Engineer: The target is a DUF600 domain-containing protein from Vibrionaceae, possibly one domain of it: MNHTQDPQEIYEKIGQLIWSIFPDNGLEAYFYMQIYKTSTEKVYNWLTENGDKARYGFGDAPYNVYDKIEEQLKVLQQHEIFKKEPWTHCKVTVTDEGKLTINFAYIENENSWPGLYMRGVSELTVEEADEYGIPYEDWVKQQNKKAKA

The starting design is a 92-residue minibinder: GPELGFNKAQEIALAQIMARLEELIGDSYRDFSKVAEAFENDPELQALLKKFLKLKGLDFPSLDKAIAIMVAIINSFDDKQIQRLYELAKKQ

Here is the predicted structure of the unmutated complex.
Amino acid sequence: MNHTQDPQEIYEKIGQLIWSIFPDNGLEAYFYMQIYKTSTEKVYNWLTENGDKARYGFGDAPYNVYDKIEEQLKVLQQHEIFKKEPWTHCKVTVTDEGKLTINFAYIENENSWPGLYMRGVSELTVEEADEYGIPYEDWVKQQNKKAKA
Amino acid sequence: GPELGFNKAQEIALAQIMARLEELIGDSYRDFSKVAEAFENDPELQALLKKFLKLKGLDFPSLDKAIAIMVAIINSFDDKQIQRLYELAKKQ
């Protein structure tokens, strides 16, 4: 029998999971997630006491904790409370005092960073190309190749 | 640039790509032309790129688009993170 969690229970579980990995030198921890039907992206970083953003190095992240948070957020995304206000992106913030906040946004897949790359370099604005680190000359080259039909 | 996150399998695949790039072009991973040439001429890099894109939930578009995606990803990392990818590849 499928169990549908109360949204408050979901929030509390997410908070516990982030707290379990809350960094000793952290003021705020941020868990970002992008969820589409065929792909997900998740990012974890935190604000240090010195005001710098920090993150785990490649290979060092607590991947199983991330997977558990992802599981809860996927359940939350499909919850009836969001039926009329769907979302694809969220930012979970936990403070060093244990306060949890979640912000939601809806972004069409074609406007997400994977969708922008699948559109190809030629379909990026110059601002997007710069943000993504694509050299201007290569962006111009792709603009010149842009399909005429 | 956008903040990019990866799961463990994606990080390993990315590390394998970077290790092969290092073999082919050394430290020139910021040089678009050298990176693009390496991907165009090396079937192993192409297979690794296809694997990585599949793990991200993306079909393999064209080689030109796939290279542009990889260049954007590489440019989102600082050199210290690239060194961590080389180290991760050695542990595999």
């Amino acid at each position: 029998m499928n169990h549908t969690q109360d949204p408050q229970e979901i929030y509390e579980k997410i908070g516990q999971l982030i707290w379990s990995i809350f960094p000793d030198n952290g003021l705020e921890a941020y868990f970002y997630m992008q969820i589409y039907k065929t792909s997900t992206e998740k990012v974890y970083n935190w604000l240090t006491e010195n005001g710098d953003k920090a993150r785990y190095g490649f290979g060092d992240a607590p991947y199983n904790v991330y997977d558990k948070i992802e599981e809860q957020l996927k359940v939350l995304q499909q919850h009836e409370i969001f039926k009329k206000e769907p979302w694809t992106h969220c930012k979970v913030t936990v403070t060093d005092e244990g306060k949890l906040t979640i912000n939601f946004a809806y972004i069409e897949n074609e406007n997400s960073w994977p969708g922008l790359y699948m559109r190809g370099v030629s379909e990026l604005t110059v601002e997007e190309a710069d943000e993504y680190g694509i050299p201007y000359e290569d962006w111009v080259k792709q603009q010149n190749k842009k399909a005429k039909a | 640039g956008p903040e990019l996150g990866f799961n463990k399998a994606q990080e390993i695949a990315l590390a394998q790509i970077m290790a092969r790039l290092e073999e082919l072009i050394g430290d020139s991973y910021r040089d678009f032309s050298k990176v693009a040439e390496a991907f165009e001429n090396d079937p192993e890099l192409q297979a690794l790129l296809k694997k990585f894109l599949k793990l991200k939930g993306l079909d393999f578009p064209s080689l030109d688009k796939a290279i542009a995606i990889m260049v954007a990803i590489i440019n989102s990392f600082d050199d210290k993170q690239i060194q961590r990818l080389y180290e991760l590849a050695k542990k595999q």

Where does it sit?

Analyst: Every structure and binding outcome here is predicted, and nothing is measured. Binder F6, E11, F77, Q81, R84 and L85 gather around F58, on a target loop. Binder L58, P61, I69 and A72 cover a helical patch formed by target P114, Y117 and M118, while binder K56 pairs with E41 on a target strand.

Engineer: What does R84E, in helix 5, do?

Analyst: Predicted binding is stronger, and this mutant becomes the baseline. Arginine forms a salt bridge with target D60. Glutamate pairs with target R55 instead, keeps the packing and backbone hydrogen bond to F58, and touches target G57. Binder Q81 also reaches R55, so an acid probably suits the neighborhood of that positive charge.

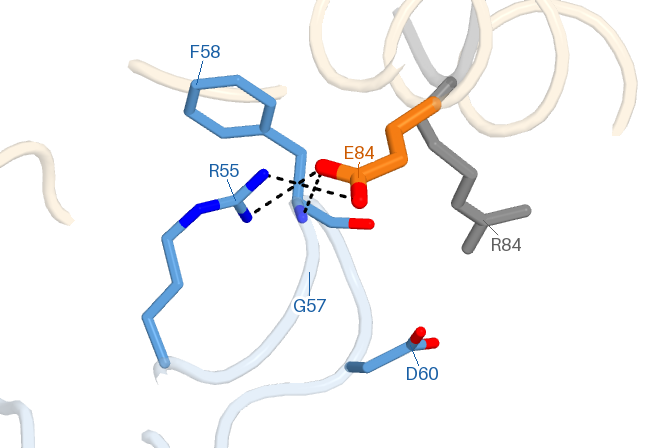
R84E beside target R55, G57, F58 and D60, with the old side chain gray, the new one orange and target residues blue. The close-ups each come from a single predicted structure, whose polar contacts are dashed; only those that persist from model to model count as bonds in the text.

Engineer: And Q81R, in the same helix?

Analyst: Computed binding goes down sharply. Glutamine rests against target R55 and F58, whereas the mutant cannot be placed reliably. Repulsion between the new arginine and R55 is a plausible cause.

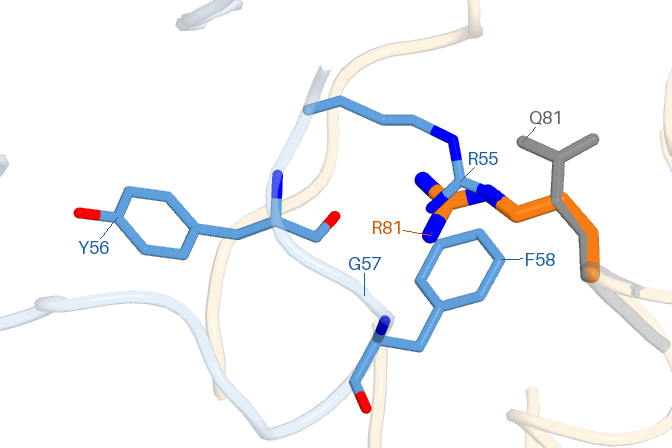
Q81R laid onto the earlier pose, near target R55, Y56, G57 and F58.

Engineer: What about D78W, in the loop before that helix?

Analyst: It is predicted to impair binding severely. Aspartate only grazes target R55, and the mutant has no dependable pose, so contacts explain little. Losing a negative charge near R55 or adding a bulky ring could be responsible.

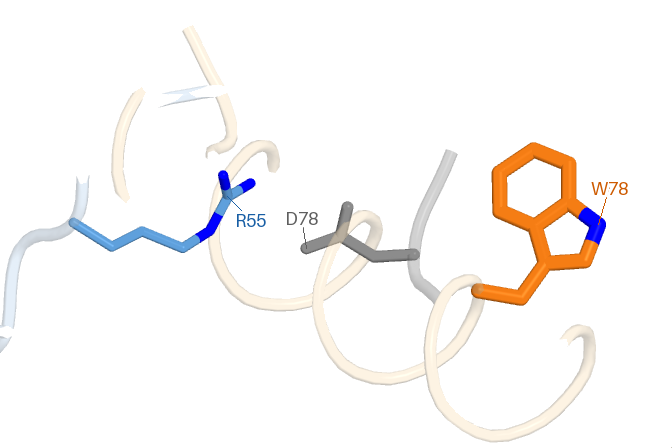
D78W laid onto the earlier pose, with target R55.

Engineer: How does E3Y/R20K fare?

Analyst: Predicted affinity is higher, and both swaps join the baseline. In the binder's opening loop, E3 touches target V43 and hydrogen-bonds to N45. Tyrosine instead lies against target Y32, M33, Q34 and H89, a strand surface that may suit a broad ring. The backbone of binder G57 also gains a hydrogen bond to target T38. Position 20, in helix 1, makes no lasting contact either way, though neither swap is tested alone.

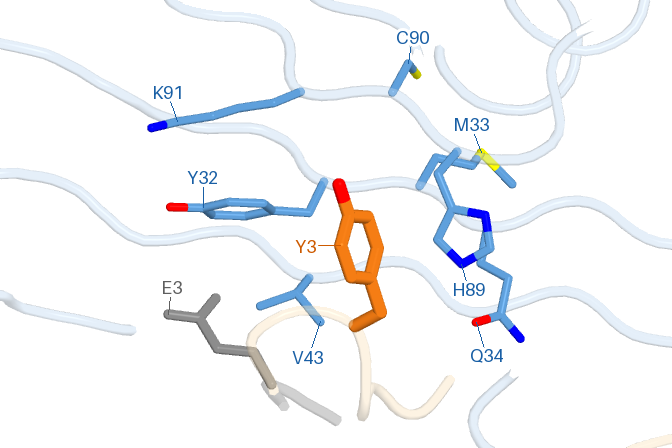
E3Y with the old binder laid onto the new pose, near target Y32, M33, Q34, V43 and H89.

Engineer: What happens with G5E/E11W?

Analyst: Predicted binding is far weaker. In the baseline, the loop backbone at binder G5 hydrogen-bonds to target E41. Binder E11, in helix 1, packs against target F58 and Y63 and hydrogen-bonds to Y63 and the G59 backbone. The mutant's placement is uncertain, and either an acid near E41 or the bulky tryptophan might be to blame.

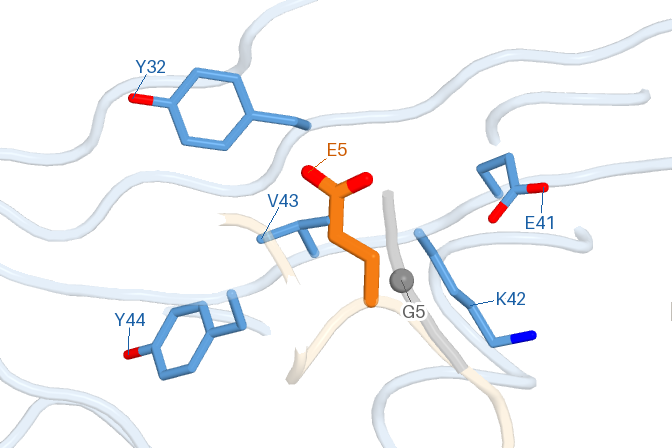
G5E laid onto the earlier pose, near target Y32, E41, K42, V43 and Y44.

Engineer: And K80L, in helix 5?

Analyst: Computed binding is about the same, so the baseline keeps lysine. Both side chains merely brush target R55, which suggests that this position contributes little to the interface.

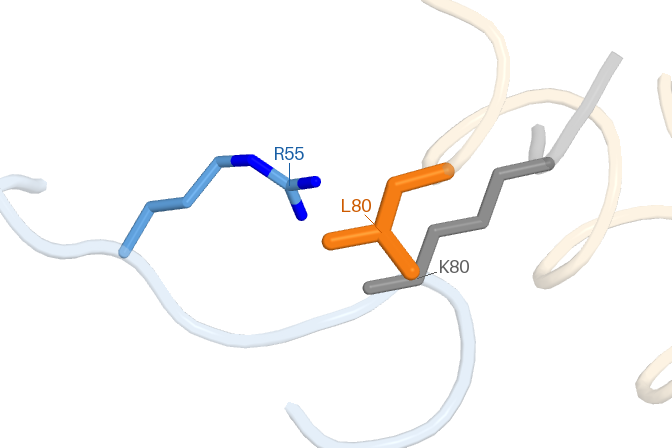
K80L beside target R55.

Engineer: What comes of Y3N/E11I?

Analyst: Predicted affinity is much lower. Asparagine gives up tyrosine's strand packing and only skims target V43. Isoleucine still touches target F58, but its side chain cannot hydrogen-bond to G59 or Y63. Binder G5 also loses its bond to target E41, and binder F6 leaves F58. The cost cannot be divided between the swaps.

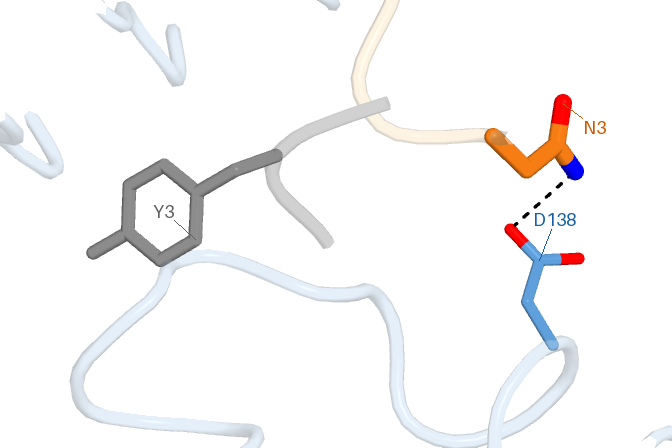
Y3N with the old binder laid onto the new pose, and target D138.

Engineer: How about I73N, in helix 4?

Analyst: That swap is predicted to impair binding. Isoleucine sits against target W113, while asparagine hardly reaches Y117. A polar amide is probably a poor substitute for hydrocarbon beside these rings. Farther away, binder Y3 loses target M33 and Q34.

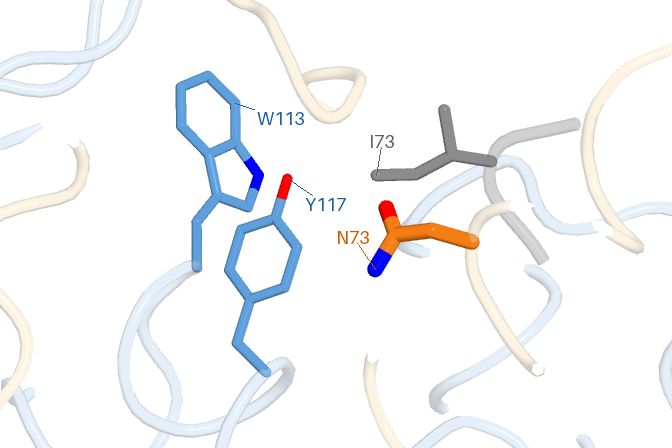
I73N beside target W113 and Y117.

Engineer: What does G57R/Q81I do?

Analyst: Computed binding goes down a long way, and the binder adopts a different pose. Its loop residue G57 has a backbone hydrogen bond to target T38. Arginine instead touches target S39, pairs with E110 and bonds through its backbone to R119. Binder I81 keeps glutamine's partners, target R55 and F58. A new salt bridge is thus no guarantee of improvement, although either swap could cause the loss.

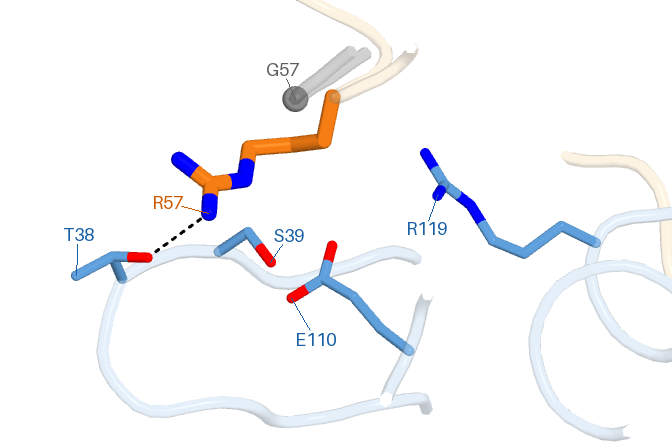
G57R with the old binder laid onto the new pose, near target T38, S39, E110 and R119.

Engineer: And F32S/I69Y, in helices 2 and 4?

Analyst: Predicted binding is stronger, making this the new baseline. Binder F32 scarcely meets target Q142, whereas serine touches and hydrogen-bonds to K141. Binder I69 contacts target Y117, and tyrosine extends that to P114. Binder F60 also settles against target Y117 and M118, and binder K56 gains a backbone bond to target S39, though binder I73 leaves W113. A polar partner for lysine and a ring against proline could both help, but their shares are unknown.

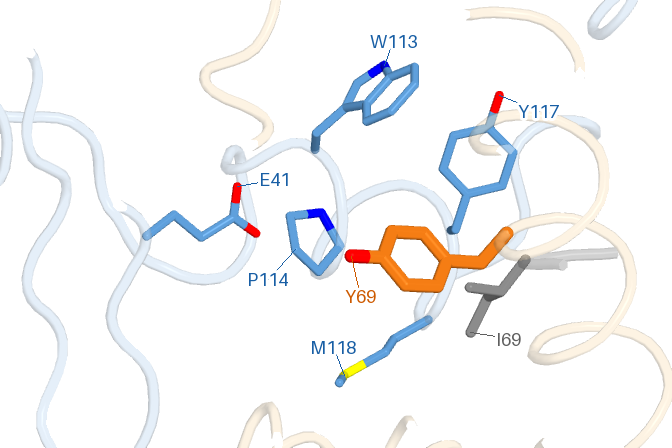
I69Y among target E41, W113, P114, Y117 and M118.

Engineer: What about the loop swaps P2T/D59E?

Analyst: Predicted affinity is essentially unchanged, and neither is kept. Proline has no steady partner, while threonine touches target W113 and hydrogen-bonds to the G133 backbone. Either acid at binder position 59 only grazes target M118. The added contacts bring no evident benefit.

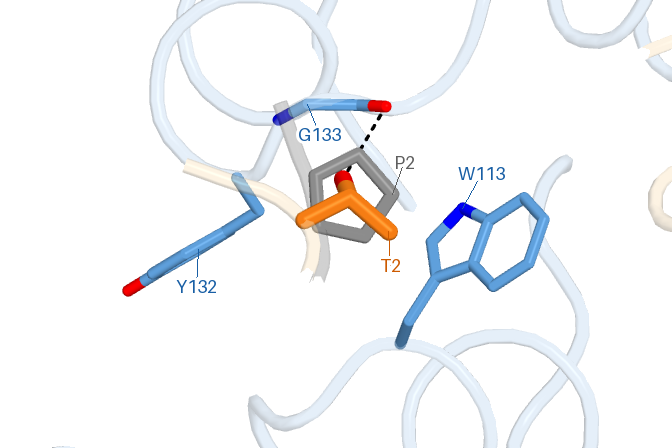
P2T beside target W113, Y132 and G133.

Engineer: How does G5M fare?

Analyst: Computed binding goes down. Glycine's backbone hydrogen bond to target E41 disappears, and methionine makes only glancing contact with E41 and K42. A side chain here may keep the loop from lying close to the strand, which would also fit G5E/E11W.

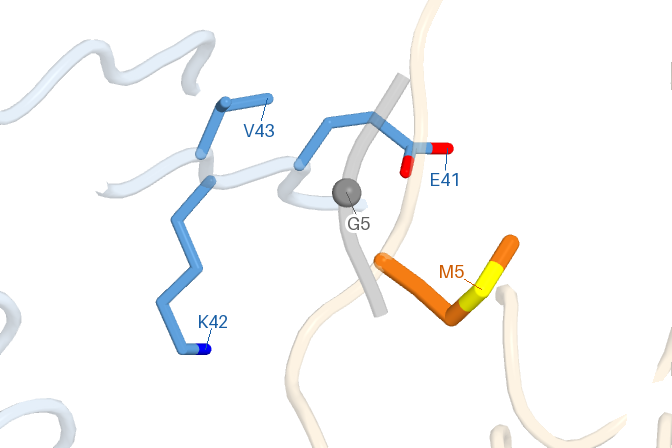
G5M beside target E41, K42 and V43.

Engineer: And Y69F?

Analyst: Predicted binding holds about level, so tyrosine stays. Phenylalanine retains the packing against target P114 and Y117 and adds W113. The hydroxyl therefore seems dispensable, with the ring supplying the useful surface.

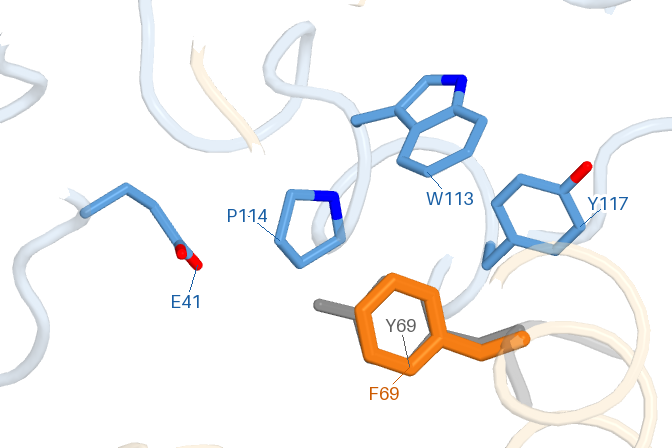
Y69F among target E41, W113, P114 and Y117.

Engineer: What happens with K8M/E40Q, in helices 1 and 2?

Analyst: There is little change in predicted affinity, and the baseline stands. Methionine lies against target Y63 as lysine does, suggesting that this contact uses the length of the chain more than its charge. Binder E40 has only a faint contact with target K145, which glutamine drops.

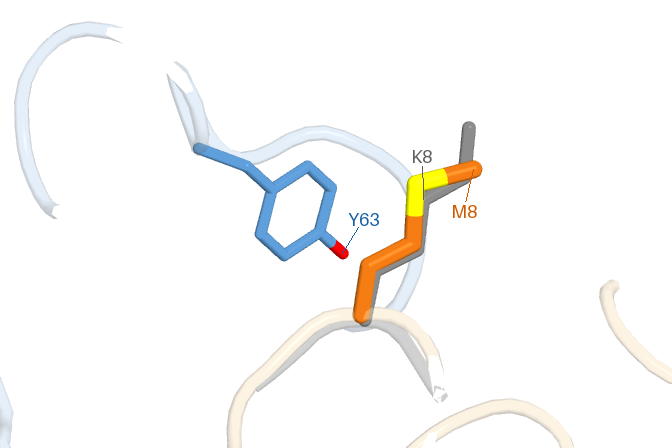
K8M beside target Y63.

Engineer: What about N7M/G57L, both in loops?

Analyst: The pair is predicted to impair binding greatly. Asparagine brushes target K42 and Y63, and methionine packs against both and Y66. However, binder L57 touches target T38 without glycine's backbone hydrogen bond, and binder Y3 loses target Y32, Q34 and H89. Those losses may outweigh the new packing, whichever swap causes them.

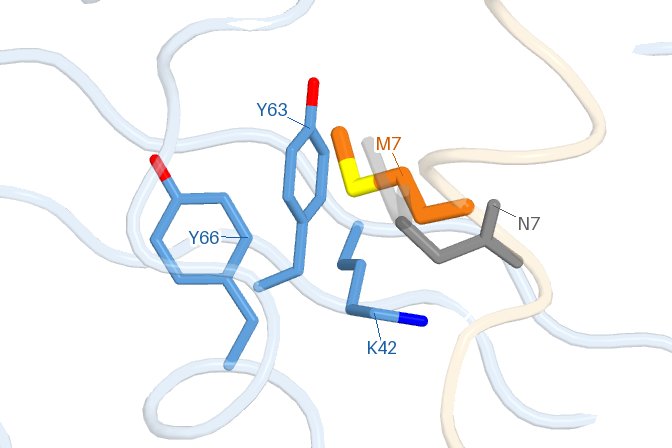
N7M beside target K42, Y63 and Y66.

Engineer: How does L4F/E11F do?

Analyst: Predicted binding is much weaker, and the pose shifts. In the opening loop, binder L4 packs against target W113 and makes a backbone hydrogen bond to E41, whereas phenylalanine only skims target E41, K42 and V43. Binder F11 keeps target F58 but loses G59 and Y63, and binder Y3 sheds most of its strand packing. Either new ring might push the binder out of place.

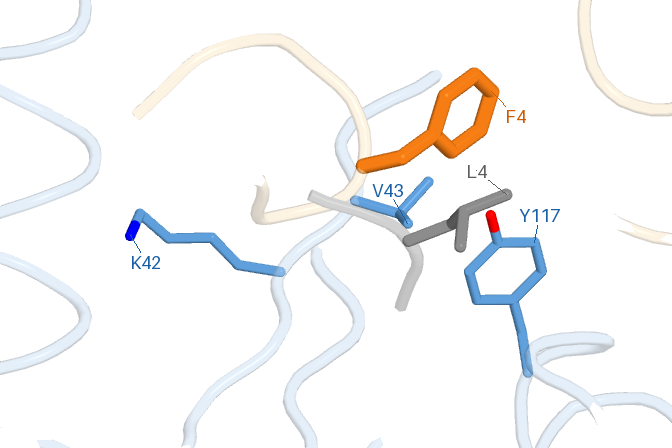
L4F with the old binder laid onto the new pose, near target K42, V43 and Y117.

Engineer: And E11F/Y69M?

Analyst: Predicted affinity is far lower, with no trustworthy pose to inspect. The swaps remove the carboxylate that bonds to target G59 and Y63 and the ring that covers target P114 and Y117. Every mutant replacing binder E11 fares badly, which points to its hydrogen bonds, but each carries another swap too.

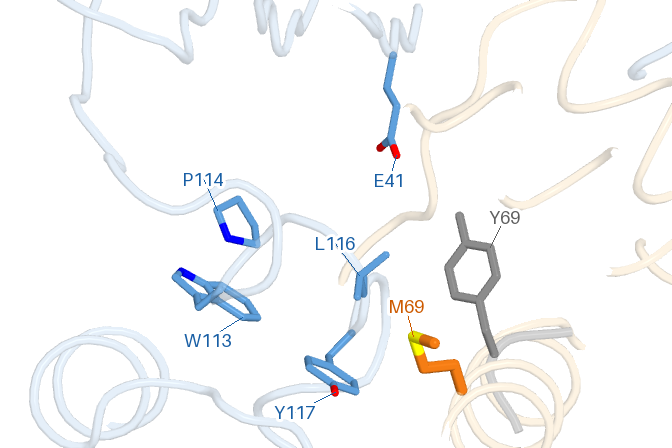
Y69M among target E41, W113, P114, L116 and Y117.

Engineer: Which design comes out best overall?

Analyst: The one carrying E3Y/R20K/F32S/I69Y/R84E. Its predicted binding is far stronger than the starting design's, and its interface is modelled with confidence. Its sequence is: GPYLGFNKAQEIALAQIMAKLEELIGDSYRDSSKVAEAFENDPELQALLKKFLKLKGLDFPSLDKAIAYMVAIINSFDDKQIQELYELAKKQ

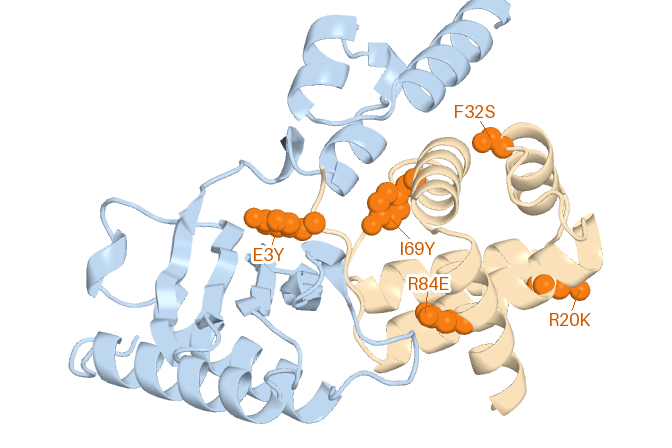
The final complex, with the target pale blue, the binder pale orange and side chains that differ from the start as orange spheres.

Engineer: So what does this target want from a binder?

Analyst: Around target F58, the predictions favor hydrophobic packing from binder F6, F77, L85 and L88, with E11 hydrogen-bonding to target G59 and Y63. Near target R55, they favor acidic or neutral polar side chains, namely binder D78, Q81 and E84.

Along the target's strands, the preferred binder has an aromatic residue at position 3, with L4 and G5 offering their backbones to target E41 and binder G57 doing the same for target T38. On the helical patch, it has tyrosine or phenylalanine at 69 and a hydrophobic residue at 73, while a small polar residue at 32 meets target K141. The evidence for binder positions 3, 4, 11, 32 and 57 comes only from paired swaps, as does the advantage of a ring at 69. Positions 2, 8, 40, 59 and 80 tolerate the changes tried.

The predictions argue against arginine at binder position 81, tryptophan at 78, a polar residue at 73, large side chains in place of G5 or G57, and hydrophobic replacements for E11. Extra packing appears to be a poor trade when it costs the hydrogen bonds that hold the binder's loops against the target.